An arginine on a β-strand, with histidines, valines and more arginines around it, is the landmark of this site on an SH3 domain-containing protein from Actinomadura. The binder was a 121-residue nanobody, numbered here straight along the chain rather than by an antibody scheme. Every structure and binding outcome below came from computation, not measurement.

Target sequence: MKTWQTAALAVPLITFSMLAPAQAEASQTARPRPVHTCRWNVIRVHDHHVLRVRTGPGRRFRVVGHLRHDARRVPGDCRKSRHGWVYLHRPKGWADGHFLRKVR

Starting nanobody: QVQLVESGGGLVQAGGSLRLSCAASGFTVRDALNYWYRQAPGKEREWVAAIFDGGGSTRYADSVKGRFTISRDNAKNTVYLQMNSLKPEDTAVYYCNVLVAAPGDTSKQYWGQGTQVTVSA

Predicted starting complex, target first:
């Protein structure tokens, strides 16, 4: 079971109350497990817009959070799903990889 | 054109109640994600409550659970925050925040101007 009980950048959706993100959070808020973690910048999102973060890799899944248009170094999985979605670690959830660029 | 008009703030004694309103135009609140945030002087803006599209499930920050209730009146296109058992630490500017679907997997974010809530001891 994935849990959203701790503070996350995304708006909590499933069974937990979480803070909605104002901006991407640095990696200090959660200790990553020994999983290969990559960093992602949000791209191709207009100012005054946000990128959706969902419960699964696809537009059919519910929105659980958002990333600022200018979010940088968002921690997430290094591989995209088969359909190009990235699992983010903070906030926890999937975002469309078309709007993400992997960075060092 | 999207507009958000907040009202209902004011000065209230501890233990009192206020109801904030966020009247929306230019989109349908049922189809959007609706949030309340607050910002106390010298602090970062913090999330308070959410009401989700469709079924209208709600979520609350731990600091307000059991005291605050977010609700939506689709006929009036308005989102409310009922605040009961108010405490001095609830003093803040309260903001209505709405995320409306946009092209791609993005949402356009709108903020109200804010309404001041002051809770005296």

In the starting model, CDR3 ran alongside that strand, with binder residues 105, 107 and 109 making backbone hydrogen bonds to target Arg52, Val50 and His48, respectively. Each variant was built on the best design so far, which I'll call the parent sequence. Mutations always refer to the nanobody.

The first variant was Asp105→Glu in CDR3. Besides its backbone bond, the aspartate had packed against target Arg52, Arg54 and Trp85 and formed a salt bridge with Arg54. Predicted binding held steady versus the parent sequence. The longer glutamate kept that bridge and reached target Arg59, Asp96 and Phe99, while neighboring CDR3 residues gained contacts. However, the pose shifted and binder Leu33 lost target Val63, which may have offset the gains. The mutation was not kept.

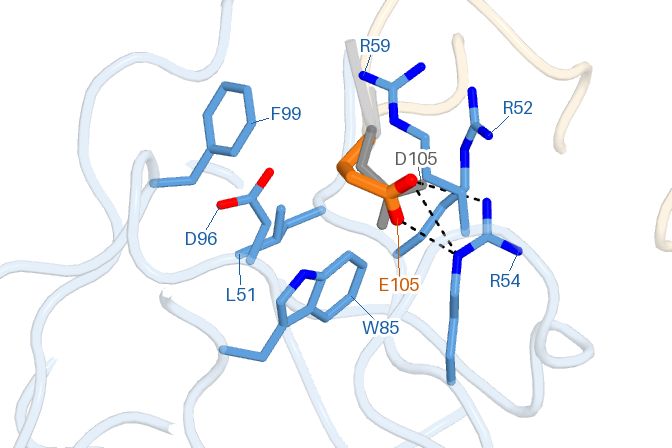
Asp105→Glu among target Arg52, Arg54, Arg59 and Trp85, with the old side chain in gray, the new one in orange and target residues in blue. These views use one predicted model apiece and draw its polar contacts as dashes; a bond that most other predictions lack is treated as absent in the text.

Next came Gln109→Trp, at a CDR3 residue whose backbone bonded to target His48. Computationally, this binder compared unfavorably with the parent sequence. The backbone bond survived and tryptophan packed on target Val50, but the nanobody moved and its Leu33 again came off target Val63. Accommodating the large ring probably cost more than the added packing returned.

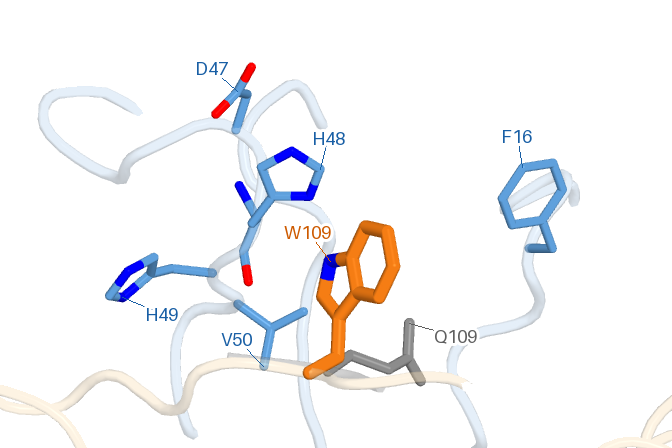
Gln109→Trp beside target His48, His49 and Val50.

Phe52→Met changed a CDR2 residue that had no consistent contact with the target. The result was predicted affinity parity. Methionine only grazed target Val63 in a shifted pose, so there was apparently little to lose or gain, and phenylalanine stayed.

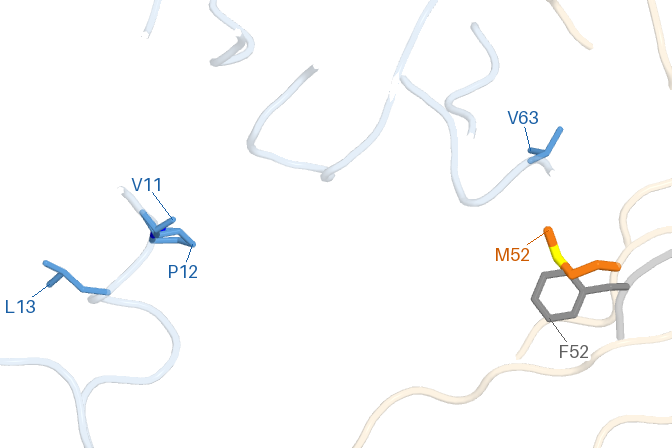
Phe52→Met with target Val63 and Val11 to Leu13.

Leu33→Tyr + Ser107→Asp + Lys108→Glu combined a CDR1 mutation with two in CDR3. Leucine had packed on target Val63, serine had hydrogen-bonded to Arg52 while pairing its backbone with Val50, and lysine had rested on His49. Modelled binding was about level with the parent sequence. Asp107 kept the backbone pairing and added a salt bridge to target Arg52 and a hydrogen bond to His66, and Glu108 still lay on His49. Yet Tyr33 hardly reached target Val63, and binder Asp105 lost Trp85. Gains and losses may have cancelled, and the set was dropped.

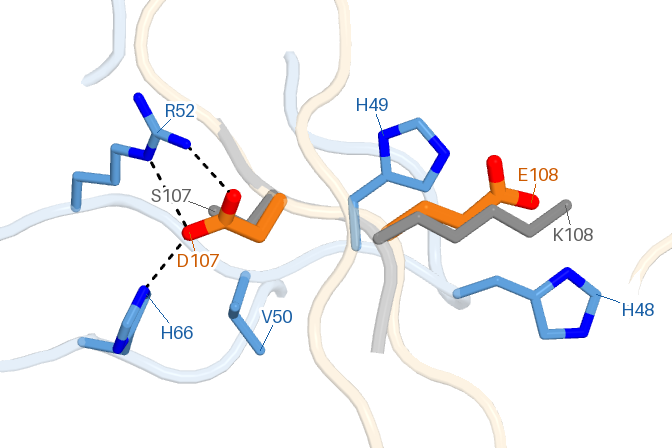
Ser107→Asp + Lys108→Glu near target His49, Val50, Arg52 and His66.

Ser107→Tyr altered just the serine that bonded to target Val50 and Arg52. The computed binding was far poorer than that of the parent sequence. No reliable complex emerged, so there were no new contacts to read. A plausible explanation is that a bulky ring cannot fit here while the two backbones stay close enough to pair.

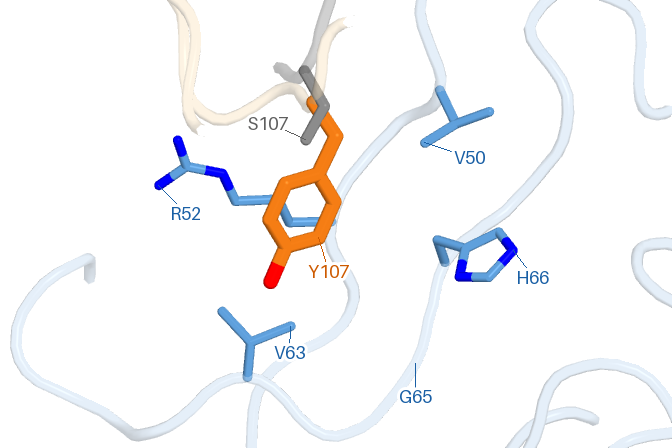
Ser107→Tyr with target Val50, Arg52 and His66.

Leu99→Val + Thr106→Val + Lys108→Asp lay entirely within CDR3. Leucine had touched target Val50 and His66, threonine Val45 and Phe99, and lysine His49. This variant gave a large predicted affinity loss, and the model could not settle on a binding mode. Shortening two side chains and removing a hydroxyl may have disturbed the loop, but no single mutation could be blamed.

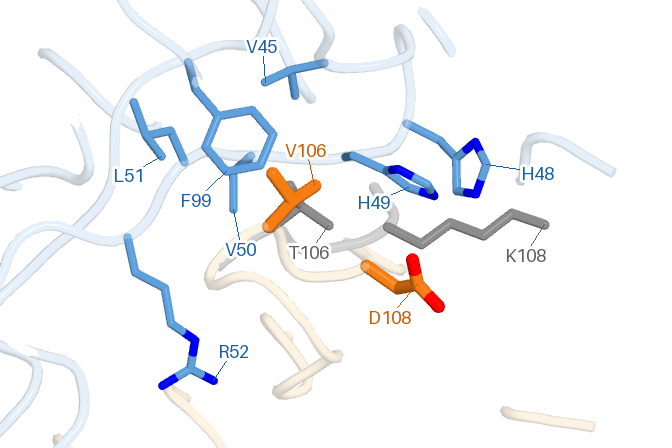
Thr106→Val + Lys108→Asp near target Val45, His49 and Phe99.

In Arg59→Leu + Ser107→Trp + Lys108→Gln, the binder's CDR2 arginine had packed on target Ser17, while the serine and lysine had lain along the target's His49 to Arg52 stretch. Predicted binding deteriorated sharply, again without a trustworthy pose. Given the tyrosine result, I would suspect the ring at 107, although the other mutations may have contributed.

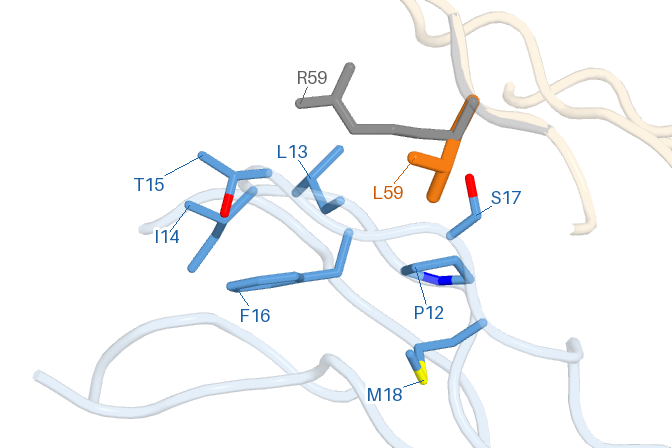
Arg59→Leu, laid onto the earlier design's pose, beside target Phe16, Ser17 and Met18.

Leu33→Tyr + Leu99→Ala + Ser107→Asp replaced the leucine on target Val63, the leucine on Val50 and His66, and the serine bonded to Val50 and Arg52. In the calculations this binder compared favorably with the parent sequence and took its place. Tyr33 packed on both target Val63 and His66, Asp107 formed its salt bridge with Arg52 and hydrogen bond with His66, and Ala99 made only slight contact. The shifted pose also took binder Asp105 off target Trp85 and brought binder Arg59 near the like-charged target Arg62.

The earlier variant with Tyr33 and Asp107 had only tied, but it retained Leu99 and carried Glu108. Perhaps alanine made room around target His66, or perhaps keeping Lys108 mattered. The credit belonged to the combination.

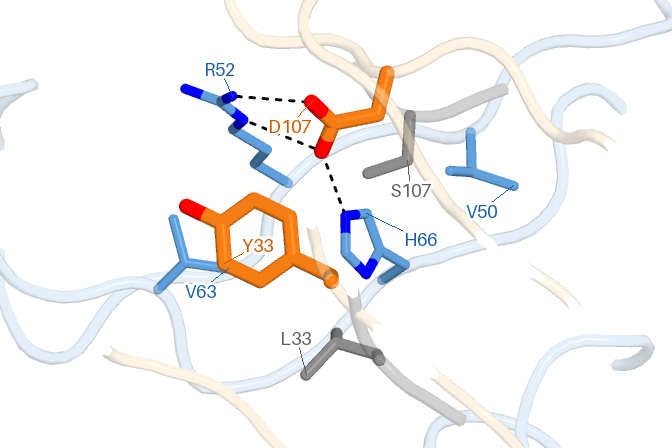
Ser107→Asp + Leu33→Tyr with target Val50, Arg52, Val63 and His66.

On this new parent came Tyr33→Phe + Asp105→Leu + Asp107→Tyr. The tyrosine had packed on target Val63 and His66, Asp105 now bridged Arg54 and Arg59, and Asp107 engaged Arg52 and His66. A large affinity loss was predicted, with no dependable complex. Removing both acids from an arginine-rich surface while putting a ring at 107 was the likely trouble, so this said little about phenylalanine at 33.

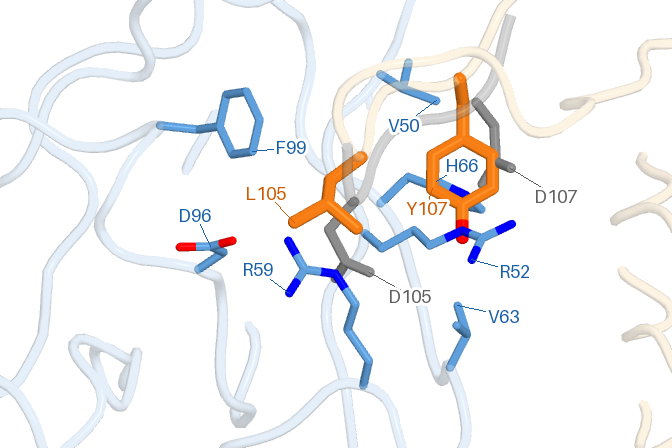
Asp107→Tyr + Asp105→Leu, laid onto the earlier design's pose, near target Arg52, Arg59 and His66.

Phe52→Trp enlarged the CDR2 ring, which by now packed on target Val64. Modelled binding deteriorated versus the parent sequence. Tryptophan merely brushed target Arg62 and Val63, and the shift pulled binder Tyr35 away from His66. The bigger ring seemed to fit poorly, and moving binder Arg59 away from target Arg62 did not make up for it.

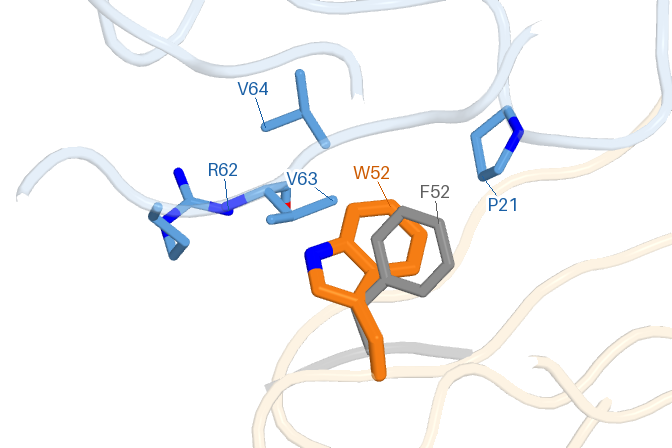
Phe52→Trp near target Arg62, Val63 and Val64, with the old binder laid onto the new pose.

Asp107→Tyr was then made alone, replacing the acid that engaged target Arg52 and His66. Computationally, it bound far less favorably than the parent sequence, and no credible pose was found. This mutation was therefore enough by itself for a collapse like that of the triple variant. Since tyrosine had also fared badly in place of neutral serine, bulk probably mattered beyond the lost charge.

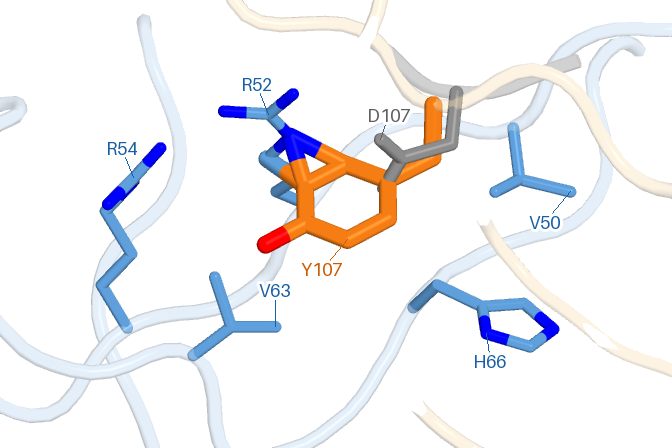
Asp107→Tyr among target Val50, Arg52, Arg54 and His66.

Asp53→Lys reversed the charge of a CDR2 residue that formed a salt bridge with target Arg62. Predicted affinity came out at parity. The bridge disappeared, and after a shift the lysine sat near the positive target Arg52. Both changes look unfavorable, so the contacts did not explain the tie, though they suggested the bridge was dispensable. Aspartate was retained.

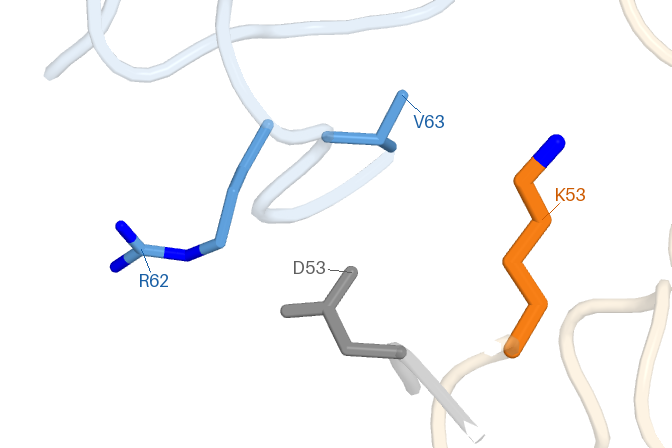
Asp53→Lys beside target Arg62 and Val63.

Asp105→Glu was tried again, in a parent whose aspartate paired with target Arg52 and bridged Arg54 and Arg59 but no longer touched Trp85. Predicted binding improved, and this became the parent sequence. Glutamate kept the backbone bond and both bridges while packing on target Arg59, Trp85, Asp96 and Phe99. Binder Gly104 gained a backbone hydrogen bond to target Arg52, Ala99 settled onto His66, and binder Arg59 moved away from target Arg62.

The same mutation had made no clear difference in the starting design. This time the extra methylene restored a missing Trp85 contact and position 33 kept its hold, which may be why it paid off. A neutral mutation can be worth retesting once its surroundings change.

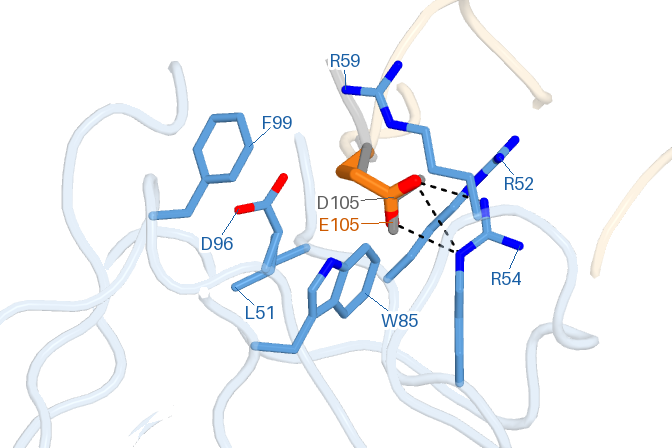
Asp105→Glu with target Arg54, Arg59, Trp85, Asp96 and Phe99.

Phe52→Leu replaced a ring that now lay across target Val63, Val64 and Gly65. The modelled binding was comparable to that of the parent sequence. Leucine touched only Val64, suggesting that a modest hydrophobic contact sufficed here. Phenylalanine remained.

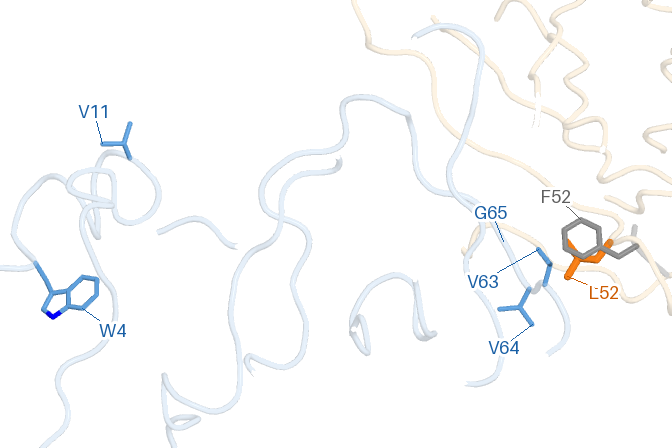
Phe52→Leu near target Val63, Val64 and Gly65.

Asp107→Tyr was repeated in the Glu105 background, where the aspartate still bonded to target Val50, Arg52 and His66. The prediction was a large affinity loss, once more with no convincing pose. The improved contacts two residues away evidently could not compensate for a ring at this position.

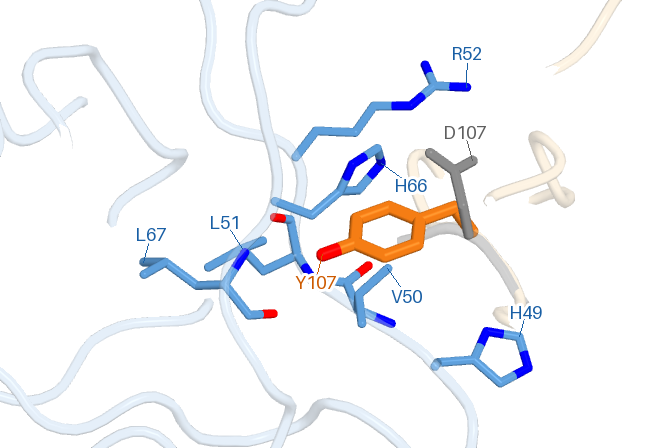
Asp107→Tyr, laid onto the earlier design's pose, with target Val50, Arg52 and His66.

Ala101→Pro changed a CDR3 residue that only skimmed target Arg52. Computed binding improved over the parent sequence, and the proline was kept. The pose shifted, but proline touched Arg52 just as lightly, so direct contacts did not account for the gain. Proline restricts the backbone and may have favored the loop's bound shape.

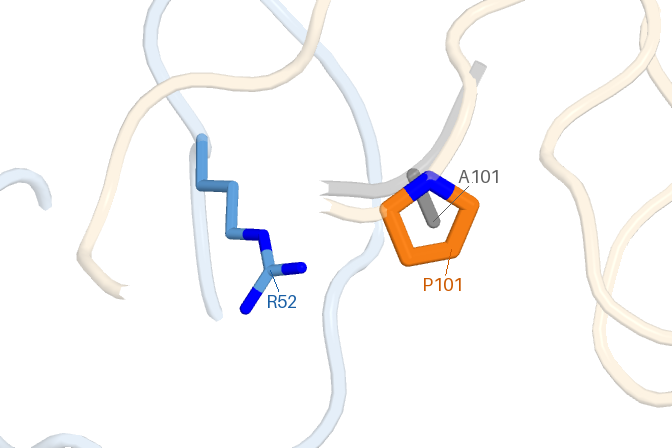
Ala101→Pro beside target Arg52.

That variant was the best overall, carrying Leu33→Tyr + Leu99→Ala + Ala101→Pro + Asp105→Glu + Ser107→Asp. It had a confidently modelled interface and was predicted to bind far better than the starting nanobody.

Final nanobody: QVQLVESGGGLVQAGGSLRLSCAASGFTVRDAYNYWYRQAPGKEREWVAAIFDGGGSTRYADSVKGRFTISRDNAKNTVYLQMNSLKPEDTAVYYCNVAVPAPGETDKQYWGQGTQVTVSA

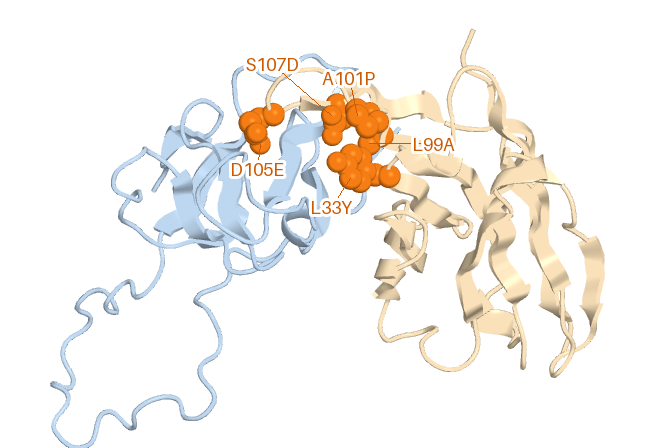
The whole final complex, with the target in pale blue, the binder in pale orange and side chains that differ from the start as orange spheres.

For this target, the predictions favor a CDR3 that pairs its backbone with His48, Val50 and Arg52 and presents acids to the nearby arginines. Binder position 107 suits a small polar residue, with aspartate engaging target Arg52 and His66. Position 105 suits glutamate, at least alongside the other retained mutations, because it can bridge target Arg54 and Arg59 while reaching Trp85 and Phe99. Between the acids, binder Thr106 packs on target Val45, His49 and Phe99, although it was never tested alone.

Around that core, the models favor Tyr33 with a small Ala99 at target His66, which also hydrogen-bonds to binder Tyr35. They favor proline at 101 and a medium-sized hydrophobic residue, phenylalanine or leucine, at binder position 52 against target Val64. Charge at 53 appears to matter little. The predictions argue most strongly against an aromatic ring at 107, and also against tryptophan at binder positions 52 and 109 or stripping both acids from CDR3.